The target is a putative pterin-4-alpha-carbinolamine dehydratase.

Target sequence: MSGILAPEELTEALKRLPGWSGDGEGIERTAELPGFATAIAVVDRVAAIAEQLDHHPDIDIRWRTLTFRCSTHSAGGVTARDLDLAARIEEVLAGVS

Starting minibinder sequence: DDEAEVREIFDRNADFFAERLEGIVDVERIESSPDGRRVERLRRDGDVYRLEVVVQNDDWRVVFRLRVRKDGDGRLVEEEFYIRIRRLSDH

Predicted structure:
């Protein structure tokens, strides 16, 4: 009803998202890129995806190290939308490594 | 003085990032919007200075954080700088 994943559903989903961690309140991924220009390019690609999905992660930028945090604030927790966004972020990260 | 130098370090880093993130989030436009605001907090704890600047409007919240340490020679050394971008609207 709320769209929030049950704890066991999130646990199973995170097995398919290596590098992501968290709980029902939010999931996050930290990645260190080869350089700052690459990190900004990744942020740009993720921002475009977020606009396309109308669903945005929090983005921390520490020079070439990025942290993405996904949660559905309107639902009060992690939903399937967050898993979709996380999967798309992984595709971006895979494309630059 | 120390605080002025800390702010100079911050301004240099913040400008560098803001220029490169302009296509994603326009910090100057956020601040200058009718609902925009900027809040700064500078704290000192021993040899460490922490400067946090939040620029926000109804749509975006951008947080800049700087940590600087005064070393044994009295020089201010940057230890950490980062930006957190959060979209507040559902768009």
């Amino acid at each position: 009803m709320s769209g929030i994943l049950a704890p066991e559903e999130l646990t199973e989903a995170l097995k398919r998202l290596p590098g992501w961690s968290g709980d029902g309140e939010g999931i996050e991924r930290t990645a260190e890129l080869p350089g700052f220009a690459t990190a900004i390019a990744v942020v740009d690609r993720v921002a475009a995806i977020a606009e396309q999905l109308d669903h945005h992660p929090d983005i921390d930028i520490r020079w070439r190290t990025l942290t993405f945090r996904c949660s559905t604030h309107s639902a009060g927790g992690v939903t399937a939308r967050d898993l979709d966004l996380a999967a798309r972020i992984e595709e971006v990260l895979a494309g630059v490594s | 003085d120390d605080e002025a130098e800390v702010r100079e370090i911050f301004d240099r880093n913040a400008d560098f990032f803001a220029e490169r993130l302009e296509g994603i989030v326009d910090v100057e436009r956020i601040e200058s919007s009718p609902d925009g605001r900027r809040v700064e907090r500078l704290r000192r704890d021993g040899d460490v200075y922490r400067l946090e600047v939040v620029v926000q409007n109804d749509d975006w919240r951008v947080v800049f954080r700087l940590r600087v340490r005064k070393d044994g020679d009295g020089r201010l050394v940057e230890e950490e700088f980062y930006i957190r971008i959060r979209r507040l609207s559902d768009h």

Every structure and outcome described here is a computed prediction, and none comes from a binding measurement.

## Candidate 1

The binder's mutations are arginine 20 to lysine, in the first helix, and isoleucine 85 to valine, in the fourth strand. Arg20 rests against target Phe36, while Ile85 makes a backbone hydrogen bond with target Ile59.

The modelled interface deteriorates, so the starting design remains the baseline. Both contacts survive, though binder Asn13 leaves target Trp63. The smaller side chains may fill the site less well, but the contacts offer no clear explanation.

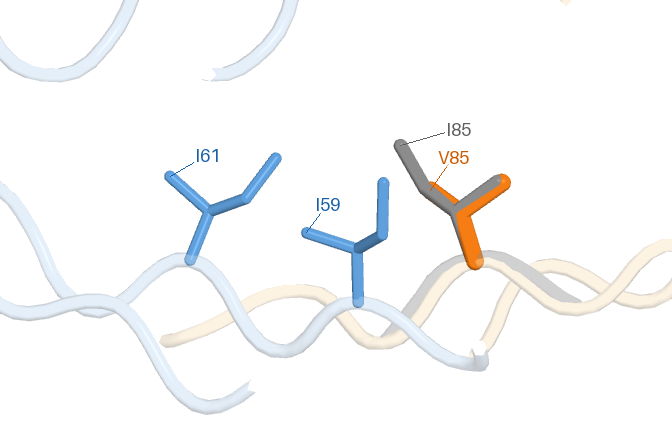
Isoleucine 85 to valine beside target Ile59 and Ile61, with the old side chain gray, the new one orange and target residues blue. The close-ups each come from a single predicted structure, whose polar contacts are dashed; the text counts only contacts that most of the models share.

## Candidate 2

Phenylalanine 17 changes to aspartate and arginine 87 to lysine. From the first helix, Phe17 contacts target Phe36, Ile61 and Trp63. Arg87, in the fourth strand, forms a salt bridge with target Glu51 and a hydrogen bond with target His56.

The modelled interface deteriorates sharply. Asp17 only grazes Phe36, and Lys87 lies against His56 without either polar bond. Replacing an aromatic ring with a charge on a hydrophobic patch is probably costly, although the two effects are not separated.

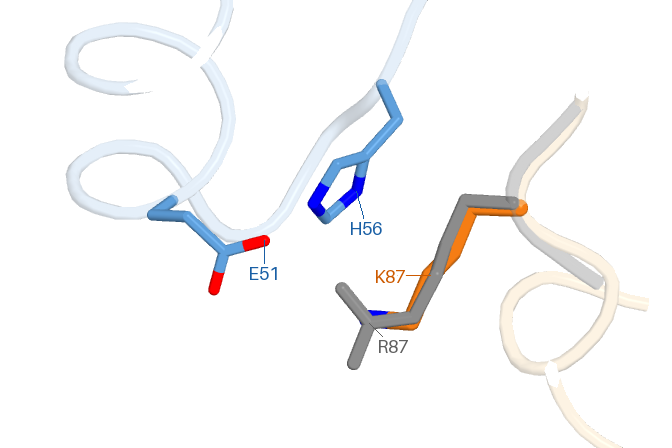
Arginine 87 to lysine, with target Glu51 and His56.

## Candidate 3

Two fourth-strand residues change: glutamate 78 to glutamine and tyrosine 82 to valine. Glu78 has little contact with target Trp63, and Tyr82 lies against target Arg62.

The pair makes the modelled interface deteriorate. Gln78 stays marginal and Val82 still reaches Arg62, while binder Asn13 loses Trp63. Valine may be too short to cover the arginine's long side chain well.

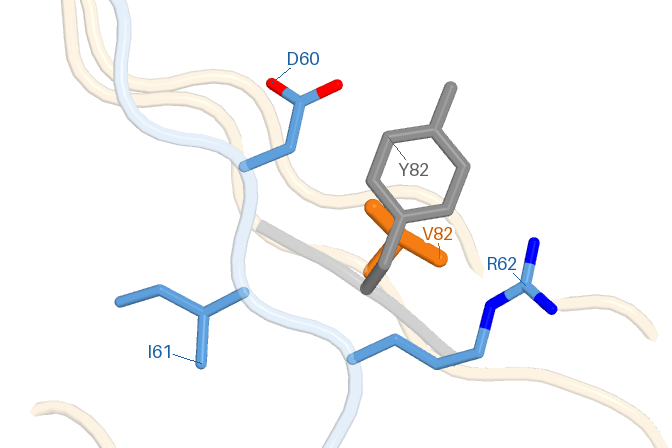
Tyrosine 82 to valine, opposite target Asp60, Ile61 and Arg62.

## Candidate 4

This candidate takes glutamate 78 to aspartate and phenylalanine 81 to glycine. Both sit in the fourth strand and brush target Trp63, with Phe81 also near target Ile61 and Arg62.

A large deterioration of the modelled interface follows. Asp78 has no lasting target contact, and in the binder's helix, Asn13 loses Trp63 and Phe17 loses Ile61. Glycine may loosen the strand and remove support for that helix.

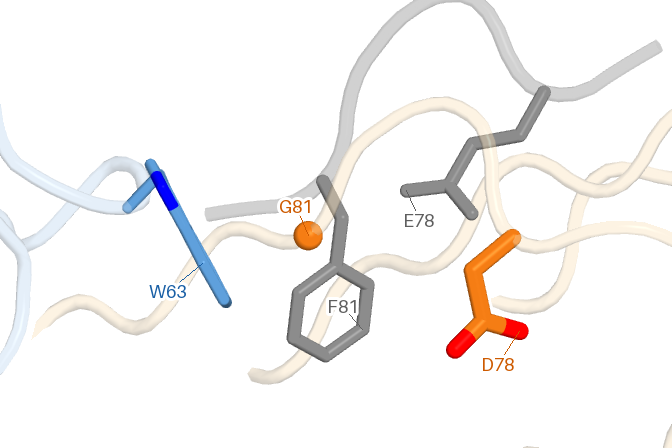
Phenylalanine 81 to glycine and glutamate 78 to aspartate, near target Trp63.

## Candidate 5

Glutamate 78 to aspartate is now paired with arginine 86 to histidine. Glu78 skims target Trp63, and Arg86, further along the strand, forms a salt bridge with target Asp58.

The modelled interface deteriorates severely. His86 hydrogen-bonds to Asp58 and touches target His73, and binder His91 gains contact with target Asp54. Asp78 again loses touch with the target. Its presence in two large setbacks makes it suspect, perhaps because aspartate suits strands poorly, but histidine may share the blame.

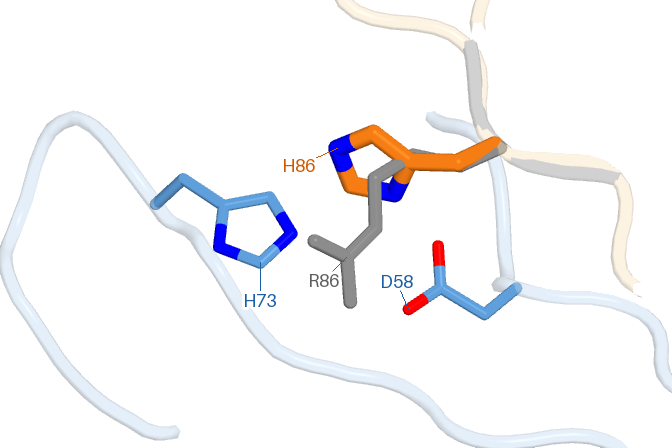
Arginine 86 to histidine, with target Asp58 and His73.

## Candidate 6

The mutations are glutamate 80 to aspartate and histidine 91 to asparagine. Glu80, in the fourth strand, forms a salt bridge with target Arg62. His91, at the binder's tail, just reaches target Asp54.

The modelled interface improves, and both mutations enter the baseline. Asp80 keeps the salt bridge and also nestles against Arg62, while Asn91 brushes target Asp54, His55, Thr72, Ser74 and Arg81. A snugger charge pair may help, but neither mutation can be credited alone.

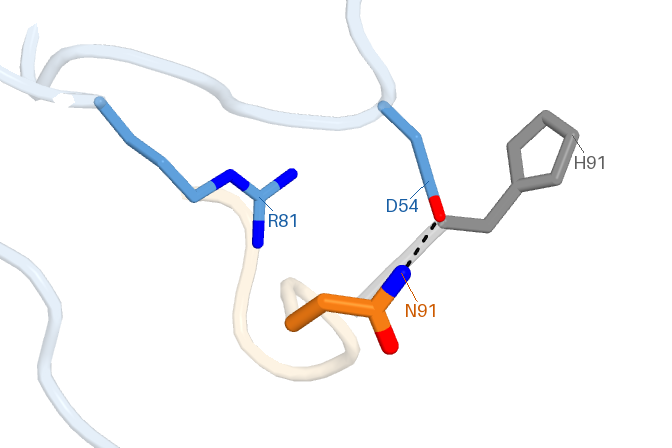
Histidine 91 to asparagine near target Asp54 and Arg81, with the old binder laid onto the new pose.

## Candidate 7

Leucine 21 changes to valine, and aspartate 80 returns to glutamate. Leu21, in the first helix, contacts target Ile40 and Ile61, while Asp80 pairs with target Arg62.

The modelled interface holds steady, and the baseline is kept. Val21 hardly reaches either isoleucine, but binder Ile83 now meets Ile61, possibly compensating. Glu80 retains both packing and salt bridge, suggesting that either acid serves.

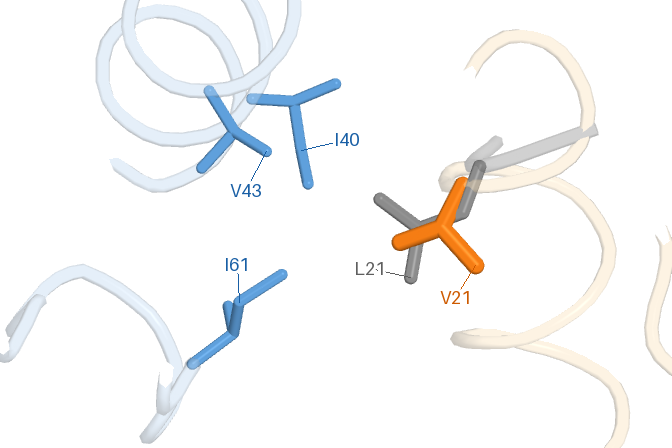
Leucine 21 to valine, facing target Ile40, Val43 and Ile61.

## Candidate 8

Aspartate 80 to glycine accompanies arginine 86 to glutamine. The old residues form salt bridges with target Arg62 and Asp58, respectively.

Here the modelled interface deteriorates. Gly80 scarcely contacts Arg62, and Gln86 holds Asp58 through a hydrogen bond. Binder Tyr82 leaves Arg62 and hydrogen-bonds to target Asp60, while binder Leu21 loses target Ile40. Both salt bridges are gone, and leaving Arg62 uncovered is a plausible part of the cost.

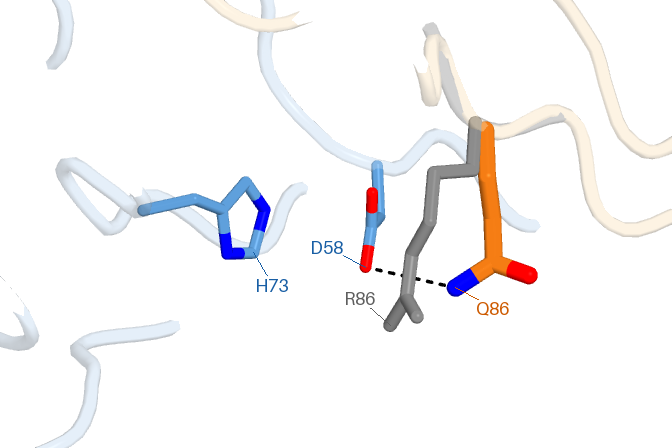
Arginine 86 to glutamine, with target Asp58 and His73.

## Candidate 9

Tyrosine 82 changes to leucine, and isoleucine 85 to leucine. In the baseline, Tyr82 lies across target Asp60 and Arg62, and Ile85 pairs its backbone with target Ile59.

The result is an improved modelled interface, which makes this candidate the baseline. Both leucines preserve those contacts. Binder Glu78 gains a hydrogen bond to target Trp63, while binder Leu21 loses target Ile40. The strand may settle more favorably, though the contacts do not show which leucine matters.

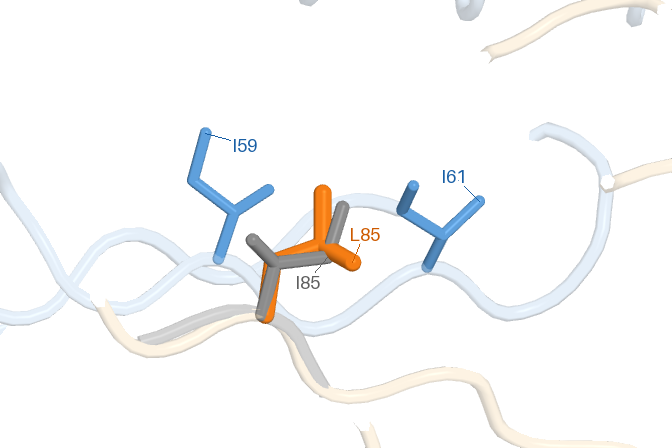
Isoleucine 85 to leucine, beside target Ile59 and Ile61.

## Candidate 10

The mutations are phenylalanine 81 to tyrosine and arginine 87 to phenylalanine. Phe81 now rests on target Trp63, and Arg87 bonds to target Glu51 and His56.

The modelled interface deteriorates greatly. Tyr81 keeps the Trp63 contact, and Phe87 lies against His56 without the polar bonds. The tail rearranges, with binder Asp90 leaving His56 and binder Asn91 bonding to it through the backbone. The lost bonds may matter, or Tyr81's hydroxyl may fit poorly.

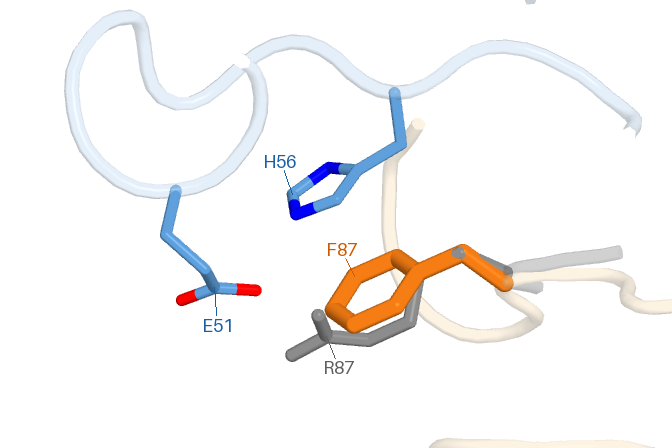
Arginine 87 to phenylalanine, with target Glu51 and His56.

## Candidate 11

Glutamate 78 to asparagine is combined with arginine 87 to tyrosine. Glu78 hydrogen-bonds to target Trp63, while Arg87 engages target Glu51 and His56.

No appreciable change appears in the modelled interface, and neither mutation is kept. Asn78 loses its target contact, binder Asn13 and Phe81 leave Trp63, and Tyr87 simply rests on His56. The Glu51 salt bridge thus seems dispensable, so its loss alone is unlikely to explain candidates 2 and 10.

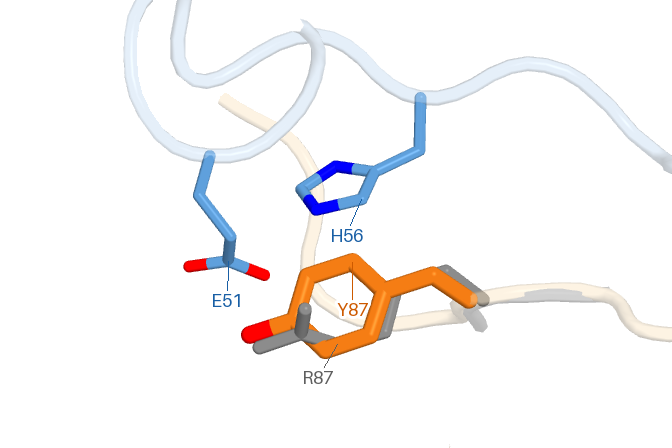
Arginine 87 to tyrosine, with target Glu51 and His56.

## Candidate 12

Two starting residues return: leucine 85 to isoleucine and asparagine 91 to histidine. Leu85 pairs with the backbone of target Ile59, and Asn91 lightly touches target His55, Thr72, His73 and Ser74.

The modelled interface is essentially unchanged, leaving the baseline in place. Ile85 keeps the backbone bond, and His91 finds no stable partner. Position 85 appears to accept either isomer, and the last residue probably contributes little.

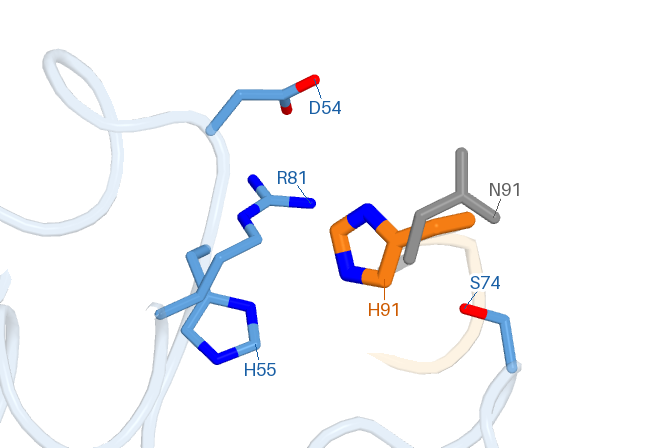
Asparagine 91 to histidine, with target Asp54, His55, Ser74 and Arg81.

## Candidate 13

Phenylalanine 17 changes to tyrosine and glutamate 78 to glutamine. Phe17 sits among target Phe36, Ile61 and Trp63, and Glu78 hydrogen-bonds to Trp63.

The modelled interface stays level, so the baseline stands. Tyr17 loses Ile61 but keeps both aromatic neighbors and hydrogen-bonds to Trp63's backbone. Gln78, along with binder Asn13 and Phe81, loses Trp63. Retaining a ring at 17 probably explains the contrast with aspartate.

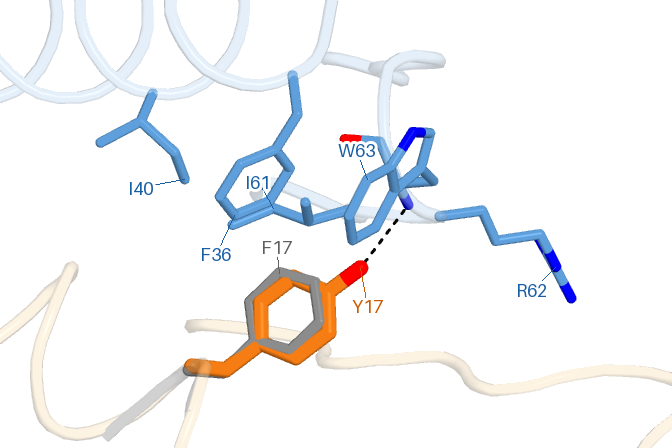
Phenylalanine 17 to tyrosine, among target Phe36, Ile40, Ile61, Arg62 and Trp63.

## Candidate 14

This candidate takes leucine 82 to tyrosine and asparagine 91 to histidine. Leu82 covers target Asp60 and Arg62, while Asn91 loosely contacts target His55 and Thr72 through Ser74.

The modelled interface neither improves nor deteriorates, and the baseline is retained. Tyr82 covers the same pair, and His91 grazes Ser74. Binder Leu21 and Ile83 gain hydrophobic contacts, while binder Glu78 and Arg87 lose hydrogen bonds. Either large, uncharged residue seems adequate at 82.

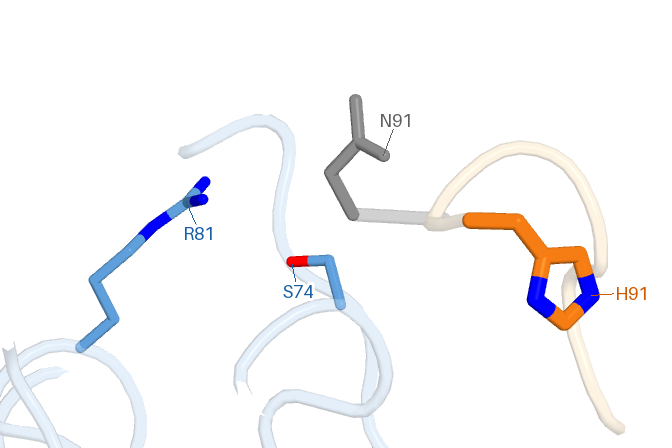
Asparagine 91 to histidine, with target Ser74 and Arg81.

## Candidate 15

Leucine 21 changes to glutamine and leucine 82 to alanine. Leu21 contacts target Ile61, and Leu82 spans target Asp60 and Arg62.

The modelled interface suffers a large deterioration. Gln21 trades Ile61 for a hydrogen bond to target Asp44, and neighboring binder Ile24 loses target Val43 and Asp44. Ala82 hardly reaches Arg62. Binder Leu85 gains contacts with target Ile59 and Ile61, but these probably cannot offset the packing lost from both helix and strand.

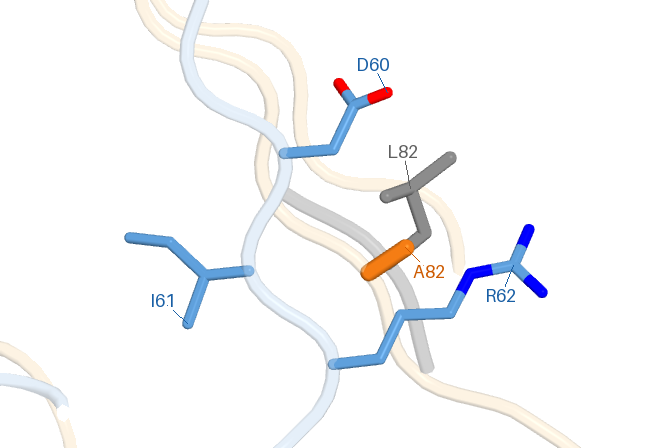
Leucine 82 to alanine, opposite target Asp60, Ile61 and Arg62.

## Candidate 16

The mutations are arginine 84 to alanine and arginine 86 to serine. These fourth-strand arginines form salt bridges with target Asp60 and Asp58, respectively.

The modelled interface comes out about the same, and the baseline keeps its arginines. Ala84 makes only faint contact, and Ser86 hydrogen-bonds to Asp58. Binder Asn91 gains hydrogen bonds to target His56 and Ser71, while binder Asp90 leaves His56 and the like-charged target Asp54. The salt bridges may add little, or the rearranged tail may compensate.

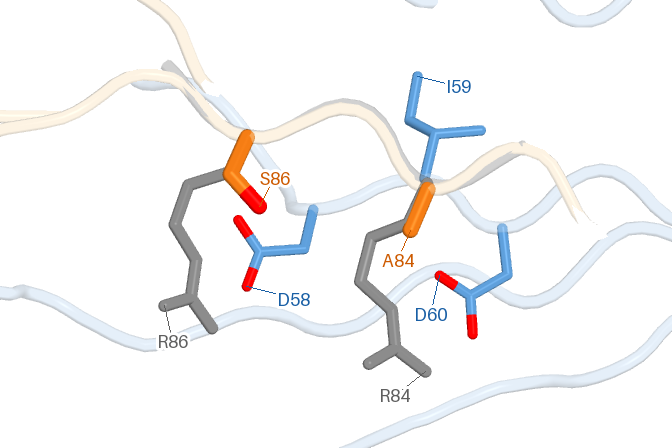
Arginine 84 to alanine and arginine 86 to serine, opposite target Asp58, Ile59 and Asp60.

## Candidate 17

Leucine 82 to tyrosine is paired with aspartate 90 to asparagine. Leu82 covers target Asp60 and Arg62. Asp90, in the tail, hydrogen-bonds to target His56 but sits near the negative charge of target Asp54.

The modelled interface shows no real shift, and the baseline stays. Tyr82 keeps the same partners, while Asn90 gives up His56 and hydrogen-bonds to Asp54. Relief from repulsion may roughly balance the lost bonds.

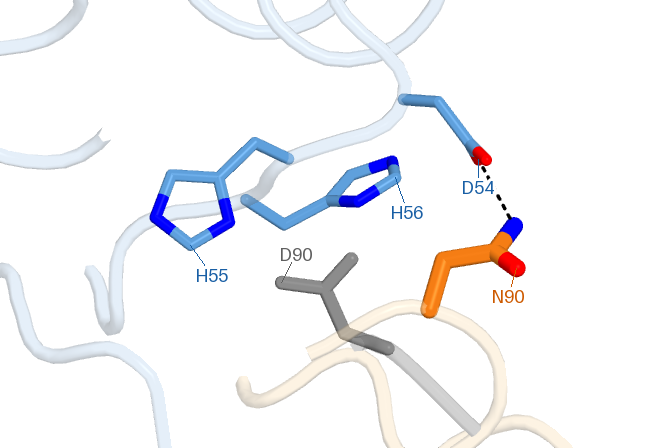
Aspartate 90 to asparagine, with target Asp54, His55 and His56.

## Candidate 18

Phenylalanine 16 changes to histidine and leucine 82 to arginine. Phe16, in the first helix, lies against target Phe36 and Trp63, and Leu82 against target Asp60 and Arg62.

The modelled interface deteriorates steeply, and both mutations are dropped. His16 only skims Phe36, and binder Asn13, Phe17 and Glu78 all lose Trp63. Arg82 places a positive charge beside Arg62. Weaker aromatic packing and repulsion are both plausible causes.

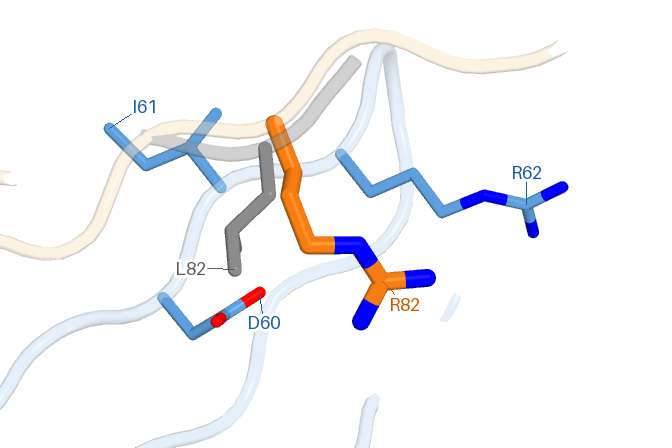
Leucine 82 to arginine, opposite target Asp60, Ile61 and Arg62.

## What the target wants

The best design overall is candidate 9, with a confidently predicted interface that improves on the start. It carries glutamate 80 to aspartate, tyrosine 82 to leucine, isoleucine 85 to leucine and histidine 91 to asparagine.

Final sequence: DDEAEVREIFDRNADFFAERLEGIVDVERIESSPDGRRVERLRRDGDVYRLEVVVQNDDWRVVFRLRVRKDGDGRLVEEDFLIRLRRLSDN

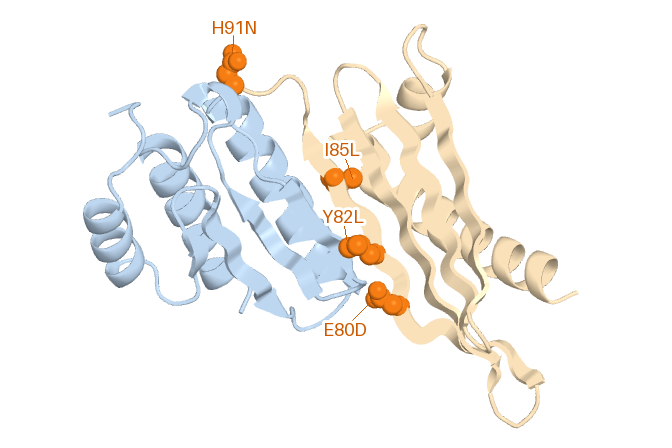
The final complex, with the target pale blue, the binder pale orange and side chains that differ from the start as orange spheres.

The predictions favor a binder helix that covers the target's hydrophobic patch: phenylalanine at 16 and phenylalanine or tyrosine at 17 against target Phe36 and Trp63, and aliphatic residues at 21 and 24 against target Ile61 and Val43. Alongside, binder positions 83 and 85 pair their backbones with target Ile61 and Ile59, with leucine or isoleucine suiting 85. Target Arg62 is best met by an acid at binder position 80 and leucine or tyrosine at 82, and phenylalanine is the safest choice at 81.

The binder's arginines at 84, 86 and 87 complement the target's acids, but they tolerate some replacements, as does the tail. Because mutations come in pairs, the cautions are inferences. The predictions disfavor aspartate at 17 or 78, histidine at 16, glutamine at 21, glycine in the fourth strand, and a small or positively charged residue at 82.